Q: What surface of the target does the binder cover?

A: A mostly helical face, with adjoining loops, of a TerB family tellurite resistance protein from a Myxococcales bacterium. The binder is a 71-residue minibinder that lays two helices across it. All structures here are predictions, and every verdict on binding is computed from them, not measured.

Q: The target sequence is: MDAKLATCLLYTKVLTADGMMTENERAFLEQAMKHHGLTAEDRQKVLDLEGWDRAESALKSLDRESKERIVADLLDAASADGRLSPLEVATVKAIARDLGVET

The starting binder is: SRRERLYAYLRQKEEIAREALREYNEETDEKERRGEITRRIAEVLKEQFREYIKESYERFKEYIEALIARQ

Here is the predicted structure of the unmutated complex.
């Protein structure tokens, strides 16, 4: 699994922490997928949650600085409206633990 | 199967939600002990968060079921 695809799958975990993605959260995800340069095929995999159970594993080989940057980006996504919900925090903590960069 | 994997994602969400509820209740109780909120307010906040968690899980379940139905 490509690292860009895996990173975008992690965004879906955070953006669905409070349930189904809102229109604003879906727009954020679309911009993130464009920024990471996903193909149309990989974009559809993200939307279908294809590989959701393998996303963290695909990123474990990255160095610690790269993993910490990904976690910081996930926190930024979760706090886009200026507030972090407890479910968003719990979701990011679970991801950080799986990546081995738990704070 | 794809269906089995998608339902396994619901279990993962449930585990995360259970941890979040525990932490939220502990934080809310600590605020009460410090006198920042009354006992009545603390109980309302915990009940509201429990309901929010249930609603969030049900909305995610609907999303998963829609994915299952789409081939």

Binder S56, on helix 2, packs against target D18 and hydrogen-bonds to its backbone. Does S56N retain, exceed or fall short of the starting design's binding?

A: It is predicted to fall short, so the start remains the running best. No reliable pose emerges. Asparagine may be awkward to fit beside the D18 loop in this arrangement.

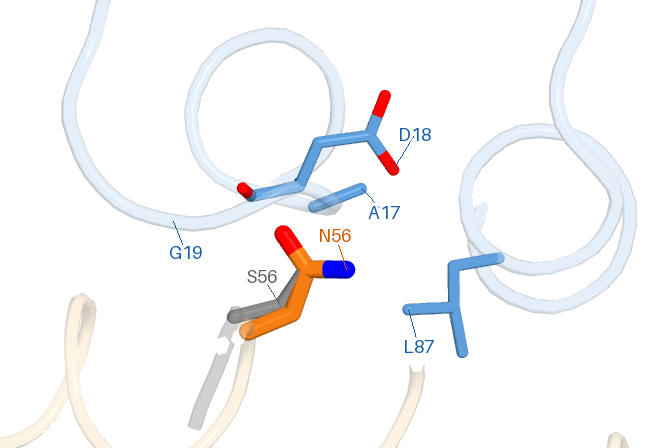
S56N near target A17, D18, G19 and L87, with the old side chain gray, the new one orange and target residues blue. Here and below, any dashes link polar atoms that lie close in one sampled model; the description keeps to bonds found in a majority of the models.

Q: Binder K13, on helix 1, hydrogen-bonds to target K13 and T16 and packs on T16 and W52. Say we make K13Y: gain, loss or no real change?

A: A predicted loss, with the binder's placement uncertain. A rigid ring is probably a poor substitute for a flexible chain with a charged tip.

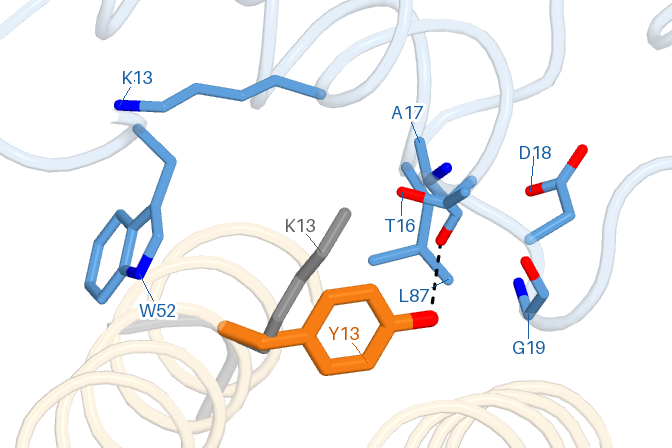
K13Y near target K13, T16 and W52.

Q: Binder Y63 rests on target T16, M20 and L49 and hydrogen-bonds to the L47 backbone. Is Y63V tighter or looser?

A: Much looser, by prediction, and without a dependable pose. Valine has no hydroxyl and is likely too short to span that patch.

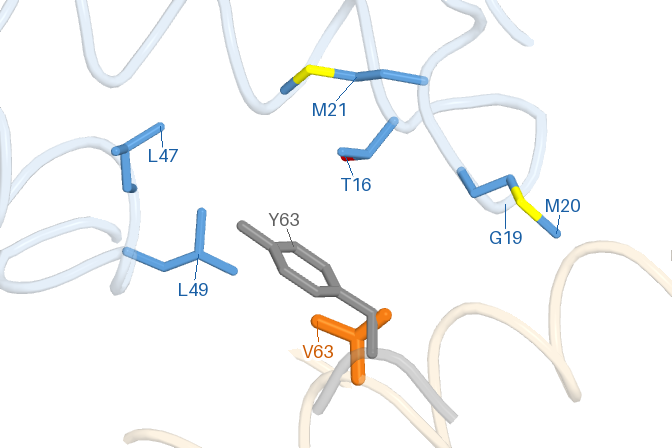
Y63V near target T16, M20, L47 and L49.

Q: Binder L67, late in helix 2, lies against target D48 and L49. Rank L67K against the running best.

A: The variant is predicted stronger and becomes the running best. K67 hydrogen-bonds to the target's L47 backbone, and binder Q71 to that of D48. Lysine plausibly suits this acidic edge, with its exposed carbonyls.

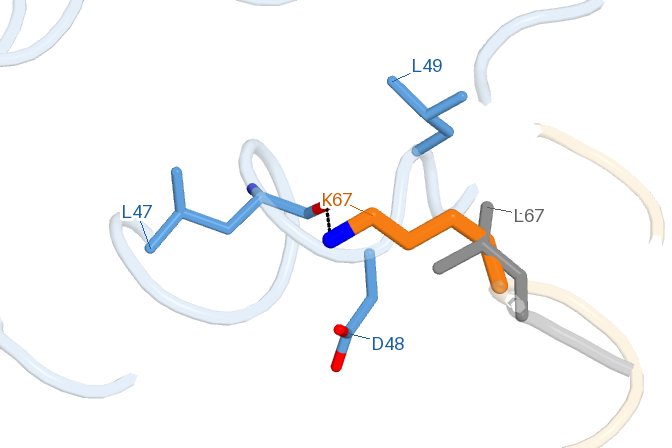
L67K near target L47, D48 and L49.

Q: Binder Y24 grazes target P86, Y52 bonds to D18 and packs on D18 and L87, and F60 sits on T16 and W52. Does Y24W with Y52R and F60L match, exceed or fall short of the running best?

A: It falls far short in the prediction, with no trustworthy pose. Losing the ring at 60 could matter, but the swaps cannot be judged separately.

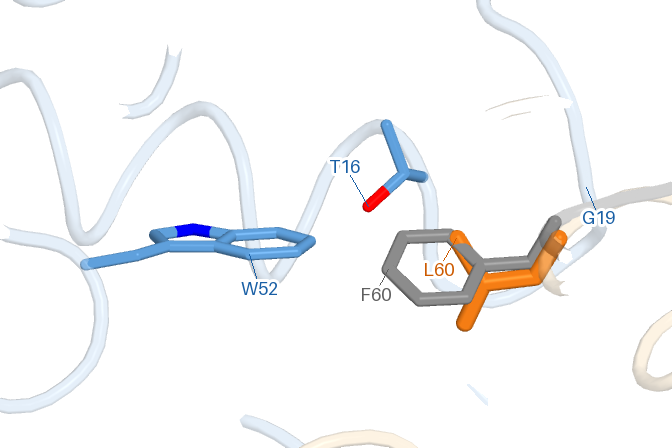
F60L near target T16, G19 and W52.

Q: Take F49Y, Y52D and Y57F together. Binder F49 packs on target P86, Y52 holds D18 and L87, and Y57 has no lasting contact. Gain or loss?

A: A predicted gain, and all three carry forward. The binder repositions: Y49 and D52 pack on target P86, F57 brushes L87, and binder R5 reaches W52. The new seating may be the benefit, though no single swap can take credit.

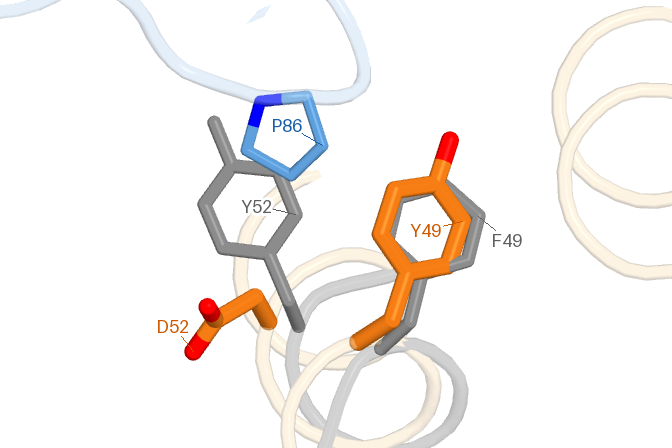
Y52D and F49Y near target P86, with the old binder laid onto the new pose.

Q: Binder Y9 packs on target K13, L49 and W52, binder A17 skims L87, and I53 rests on P86 and L87. Is Y9L with A17L and I53A tighter or looser?

A: Far looser, as modelled. The pose moves, L9 keeps only target L49, L17 lightly meets A17 and L87, and A53 hardly reaches L87. Smaller side chains at 9 and 53 probably give up useful packing, though neither is isolated.

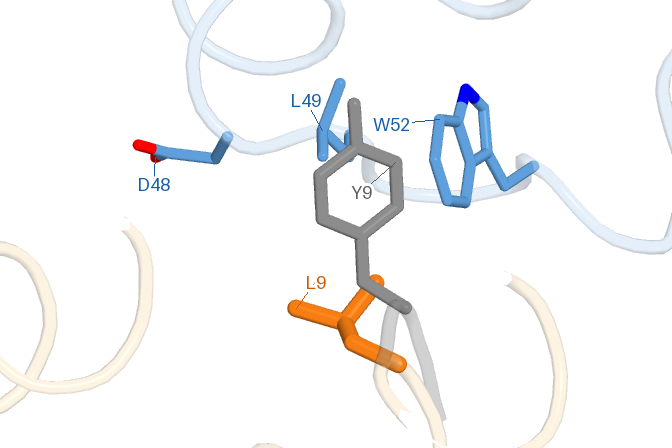
Y9L near target D48, L49 and W52, with the old binder laid onto the new pose.

Q: Binder Q12 lies against target W52. Which binds more strongly, Q12E or the running best?

A: Q12E is predicted stronger and is kept. Glutamate forms a salt bridge with target K13, while binder R5 and Y9 gain backbone hydrogen bonds along the L49 loop. These apparently outweigh the like charge of nearby target E56.

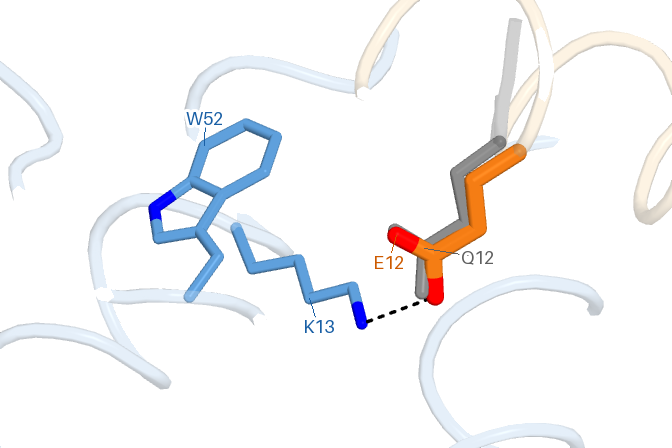
Q12E near target K13 and W52.

Q: Binder F60 covers target T16, A17 and W52. Does F60M keep, exceed or fall short of the running best's binding?

A: It is expected to fall far short. Methionine touches only target A17, and binder Y9 loses its backbone hydrogen bonds. A broad, flat ring seems necessary to bridge this patch.

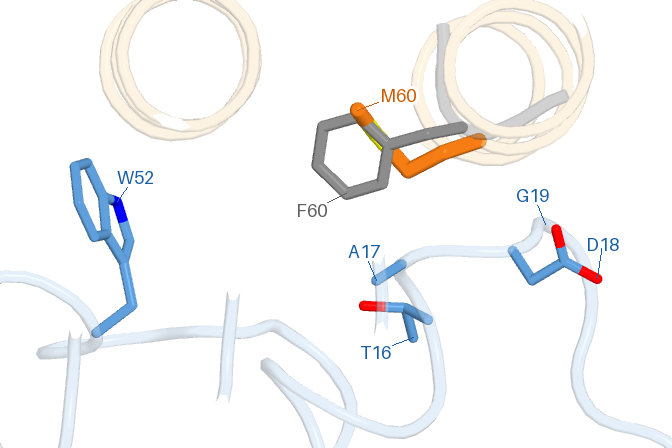
F60M near target T16, A17 and W52.

Q: Say we combine R5F, E23G and F60L. Binder R5 bonds to the target's D48 and L49 backbone and packs on E50, E23 pairs with R97, and F60 covers T16, A17 and W52. Gain or loss?

A: A large predicted loss, with no settled pose. The swaps remove hydrogen-bond donors, a salt bridge and the ring at 60, and glycine tends to weaken helices. Any of these could contribute.

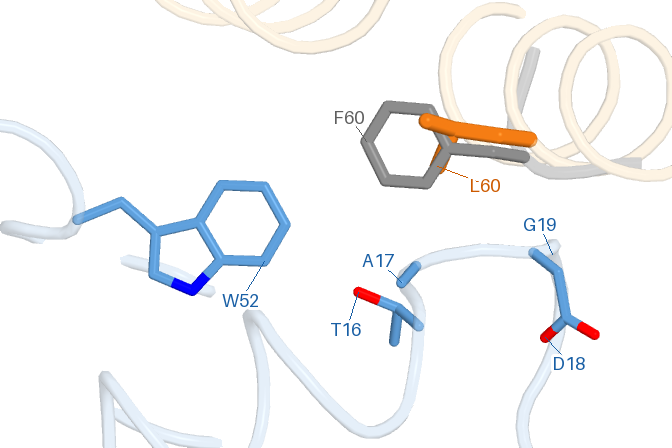
F60L near target T16, A17 and W52.

Q: Binder E12 pairs with target K13, S56 bonds to D18 and packs on D18 and L87, and F57 brushes L87. Tighter or looser with E12Q, S56I and F57L?

A: Predicted to be much looser, with no clear docking position. E12Q undoes an earlier gain, and branched isoleucine may crowd target D18, but their shares are unknown.

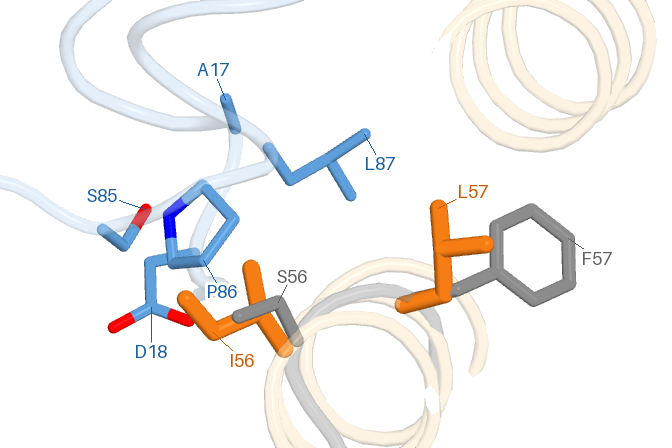
S56I and F57L near target D18, P86 and L87, with the variant laid onto the earlier design's pose.

Q: Binder Y49 packs on target P86. How does Y49L rank against the running best?

A: The running best is predicted far stronger. Leucine still touches target P86, but distant binder R5 loses the D48–E50 stretch. Aromatic rings stack well on proline, so the ring may help seat the whole binder.

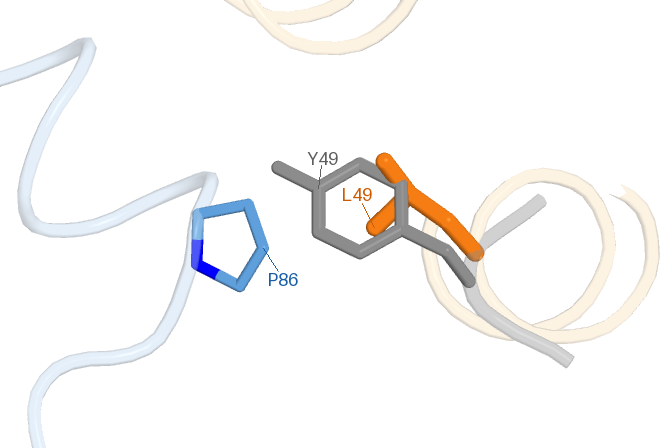
Y49L near target P86, with the old binder laid onto the new pose.

Q: Binder K13 now packs on target A17 and L87 and hydrogen-bonds to T91 and the K13 backbone. In this setting, does K13Y retain, exceed or fall short?

A: It falls short, by prediction. Tyrosine packs on all those residues and keeps the backbone bond, but the T91 bond goes, as do binder Y9's backbone bonds. The added packing seemingly cannot repay that.

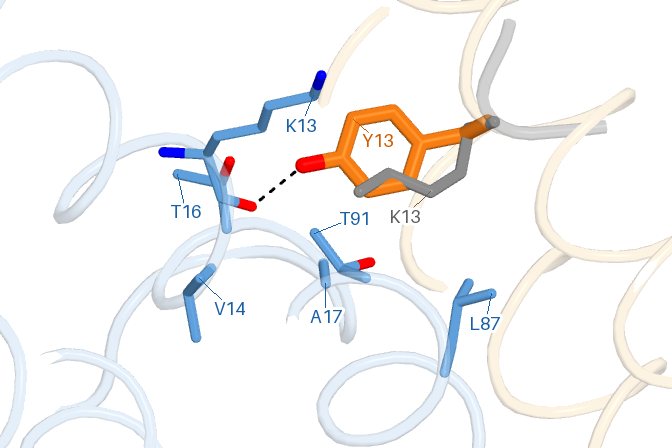
K13Y near target K13, A17, L87 and T91.

Q: Consider R5P, A17W and Y49L. Binder R5 grips the target's D48–E50 stretch, binder A17 skims L87, and Y49 rests on P86. Gain, loss or no change?

A: A large computed loss. In a shifted pose, P5 has no stable contact, W17 bonds to the target's A17 backbone, and both W17 and L49 pack on L87. Y49L is already costly alone, and proline cannot replace arginine's hydrogen bonds.

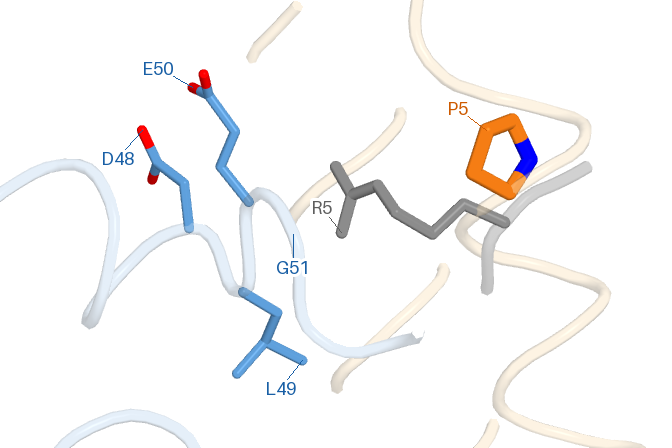
R5P near target D48, L49, E50 and G51.

Q: Binder L21 and I41 make no regular target contact, while S56 bonds to D18 and packs on D18 and L87. Is L21V with I41E and S56N tighter or looser?

A: Tighter in the prediction, making it the running best. N56 packs on target D18 and L87 and hydrogen-bonds to the L87 backbone, while V21 and E41 stay off the interface. S56N alone fares worse in the starting design, so the changed pose or the accompanying swaps may make the difference.

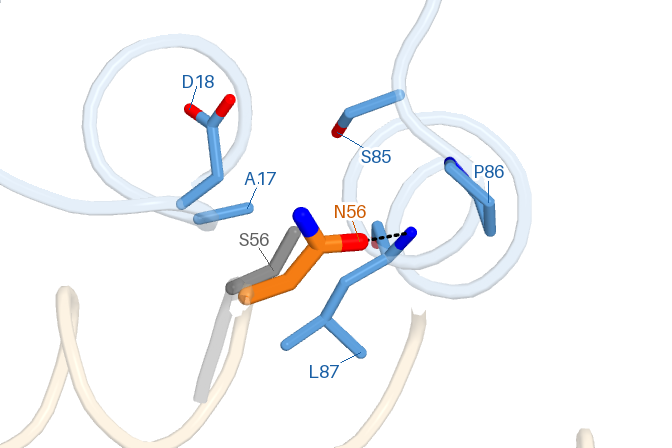
S56N near target D18, S85, P86 and L87.

Q: Binder Y9 packs on target L49 and W52 and hydrogen-bonds to the backbone of L49, G51 and W52. Which is stronger, Y9F or the running best?

A: The running best, as modelled. F9 packs on target W52 and D53 without those bonds, and binder R5 loses its grip too. The hydroxyl likely pins this end of helix 1 to the loop.

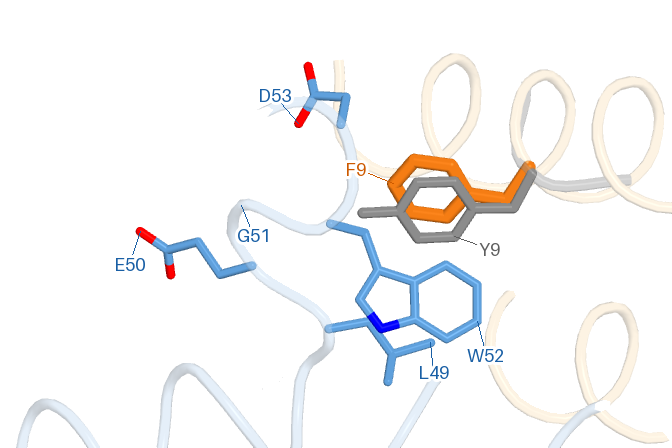
Y9F near target L49, G51, W52 and D53.

Q: Binder I16 sits on target A90 and A94. Does I16Y preserve, exceed or fall short of the running best's binding?

A: It is predicted to fall far short. Tyrosine packs on target T91 and A94, and binder R5 lets go of the loop. The ring may be too bulky where the helices meet.

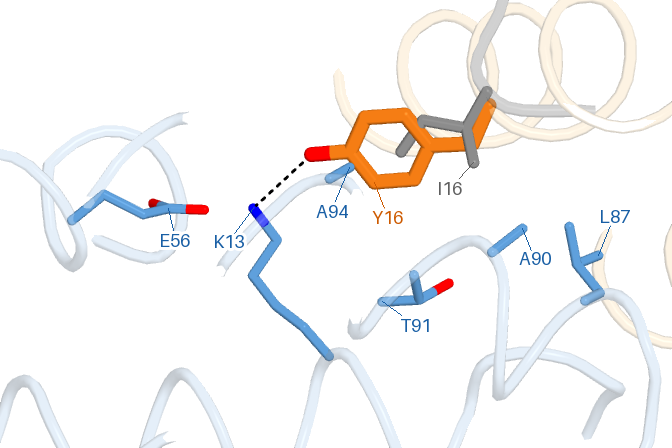
I16Y near target A90, T91 and A94.

Q: Say we put I16F on that same alanine patch. Gain or loss?

A: A large predicted loss. Phenylalanine touches target L87, A90, T91 and A94, yet binder E12 loses its salt bridge and Y9 some backbone bonds. With both rings faring badly, bulk is a likelier cause than the hydroxyl.

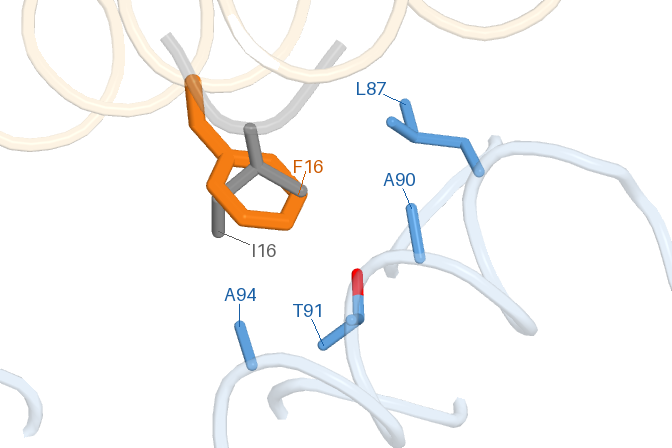
I16F near target L87, A90, T91 and A94.

Q: Is Y49P, replacing the binder ring that lies on target P86, tighter or looser?

A: Far looser, by prediction, with no convincing pose. Proline removes the ring and probably distorts helix 2.

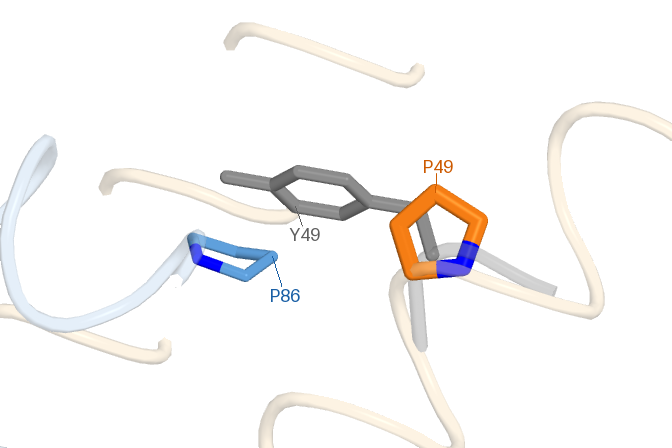
Y49P near target P86, with the variant laid onto the earlier design's pose.

Q: Which design comes out best overall?

A: The one carrying Q12E, L21V, I41E, F49Y, Y52D, S56N, Y57F and L67K. It is predicted to bind far better than the start, with a confidently modelled interface.

Its sequence is: SRRERLYAYLREKEEIAREAVREYNEETDEKERRGEITRREAEVLKEQYREDIKENFERFKEYIEAKIARQ

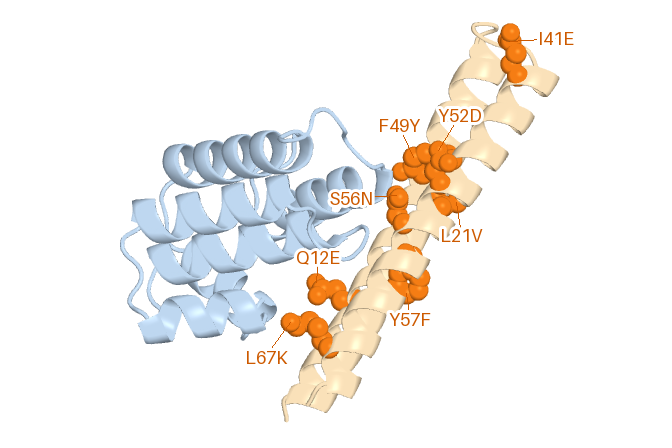
The final complex, with the target pale blue, the binder pale orange and side chains that differ from the start as orange spheres.

Q: What does this target want from a binder?

A: The predictions favor aromatic rings at binder 49, over target P86, and at 60 and 63, across the patch around T16. Compact hydrophobic side chains suit binder 16, against A90 and A94, and 53, against P86 and L87.

Around that packing they favor polar anchors: binder R5 and Y9 bonding to the target's D48–W52 backbone, E12 pairing with target K13, binder K13 reaching T91, and E23 facing K93 and R97. Lysine suits binder 67 beside target L49, while asparagine at 56 appears to depend on its setting.

They argue against rings at binder 13 or 16, removing the rings at 49, 60 or 63, dropping the hydroxyl at 9, and proline within helix 2. Extra local contacts are not enough when the modelled binder loses its anchors elsewhere.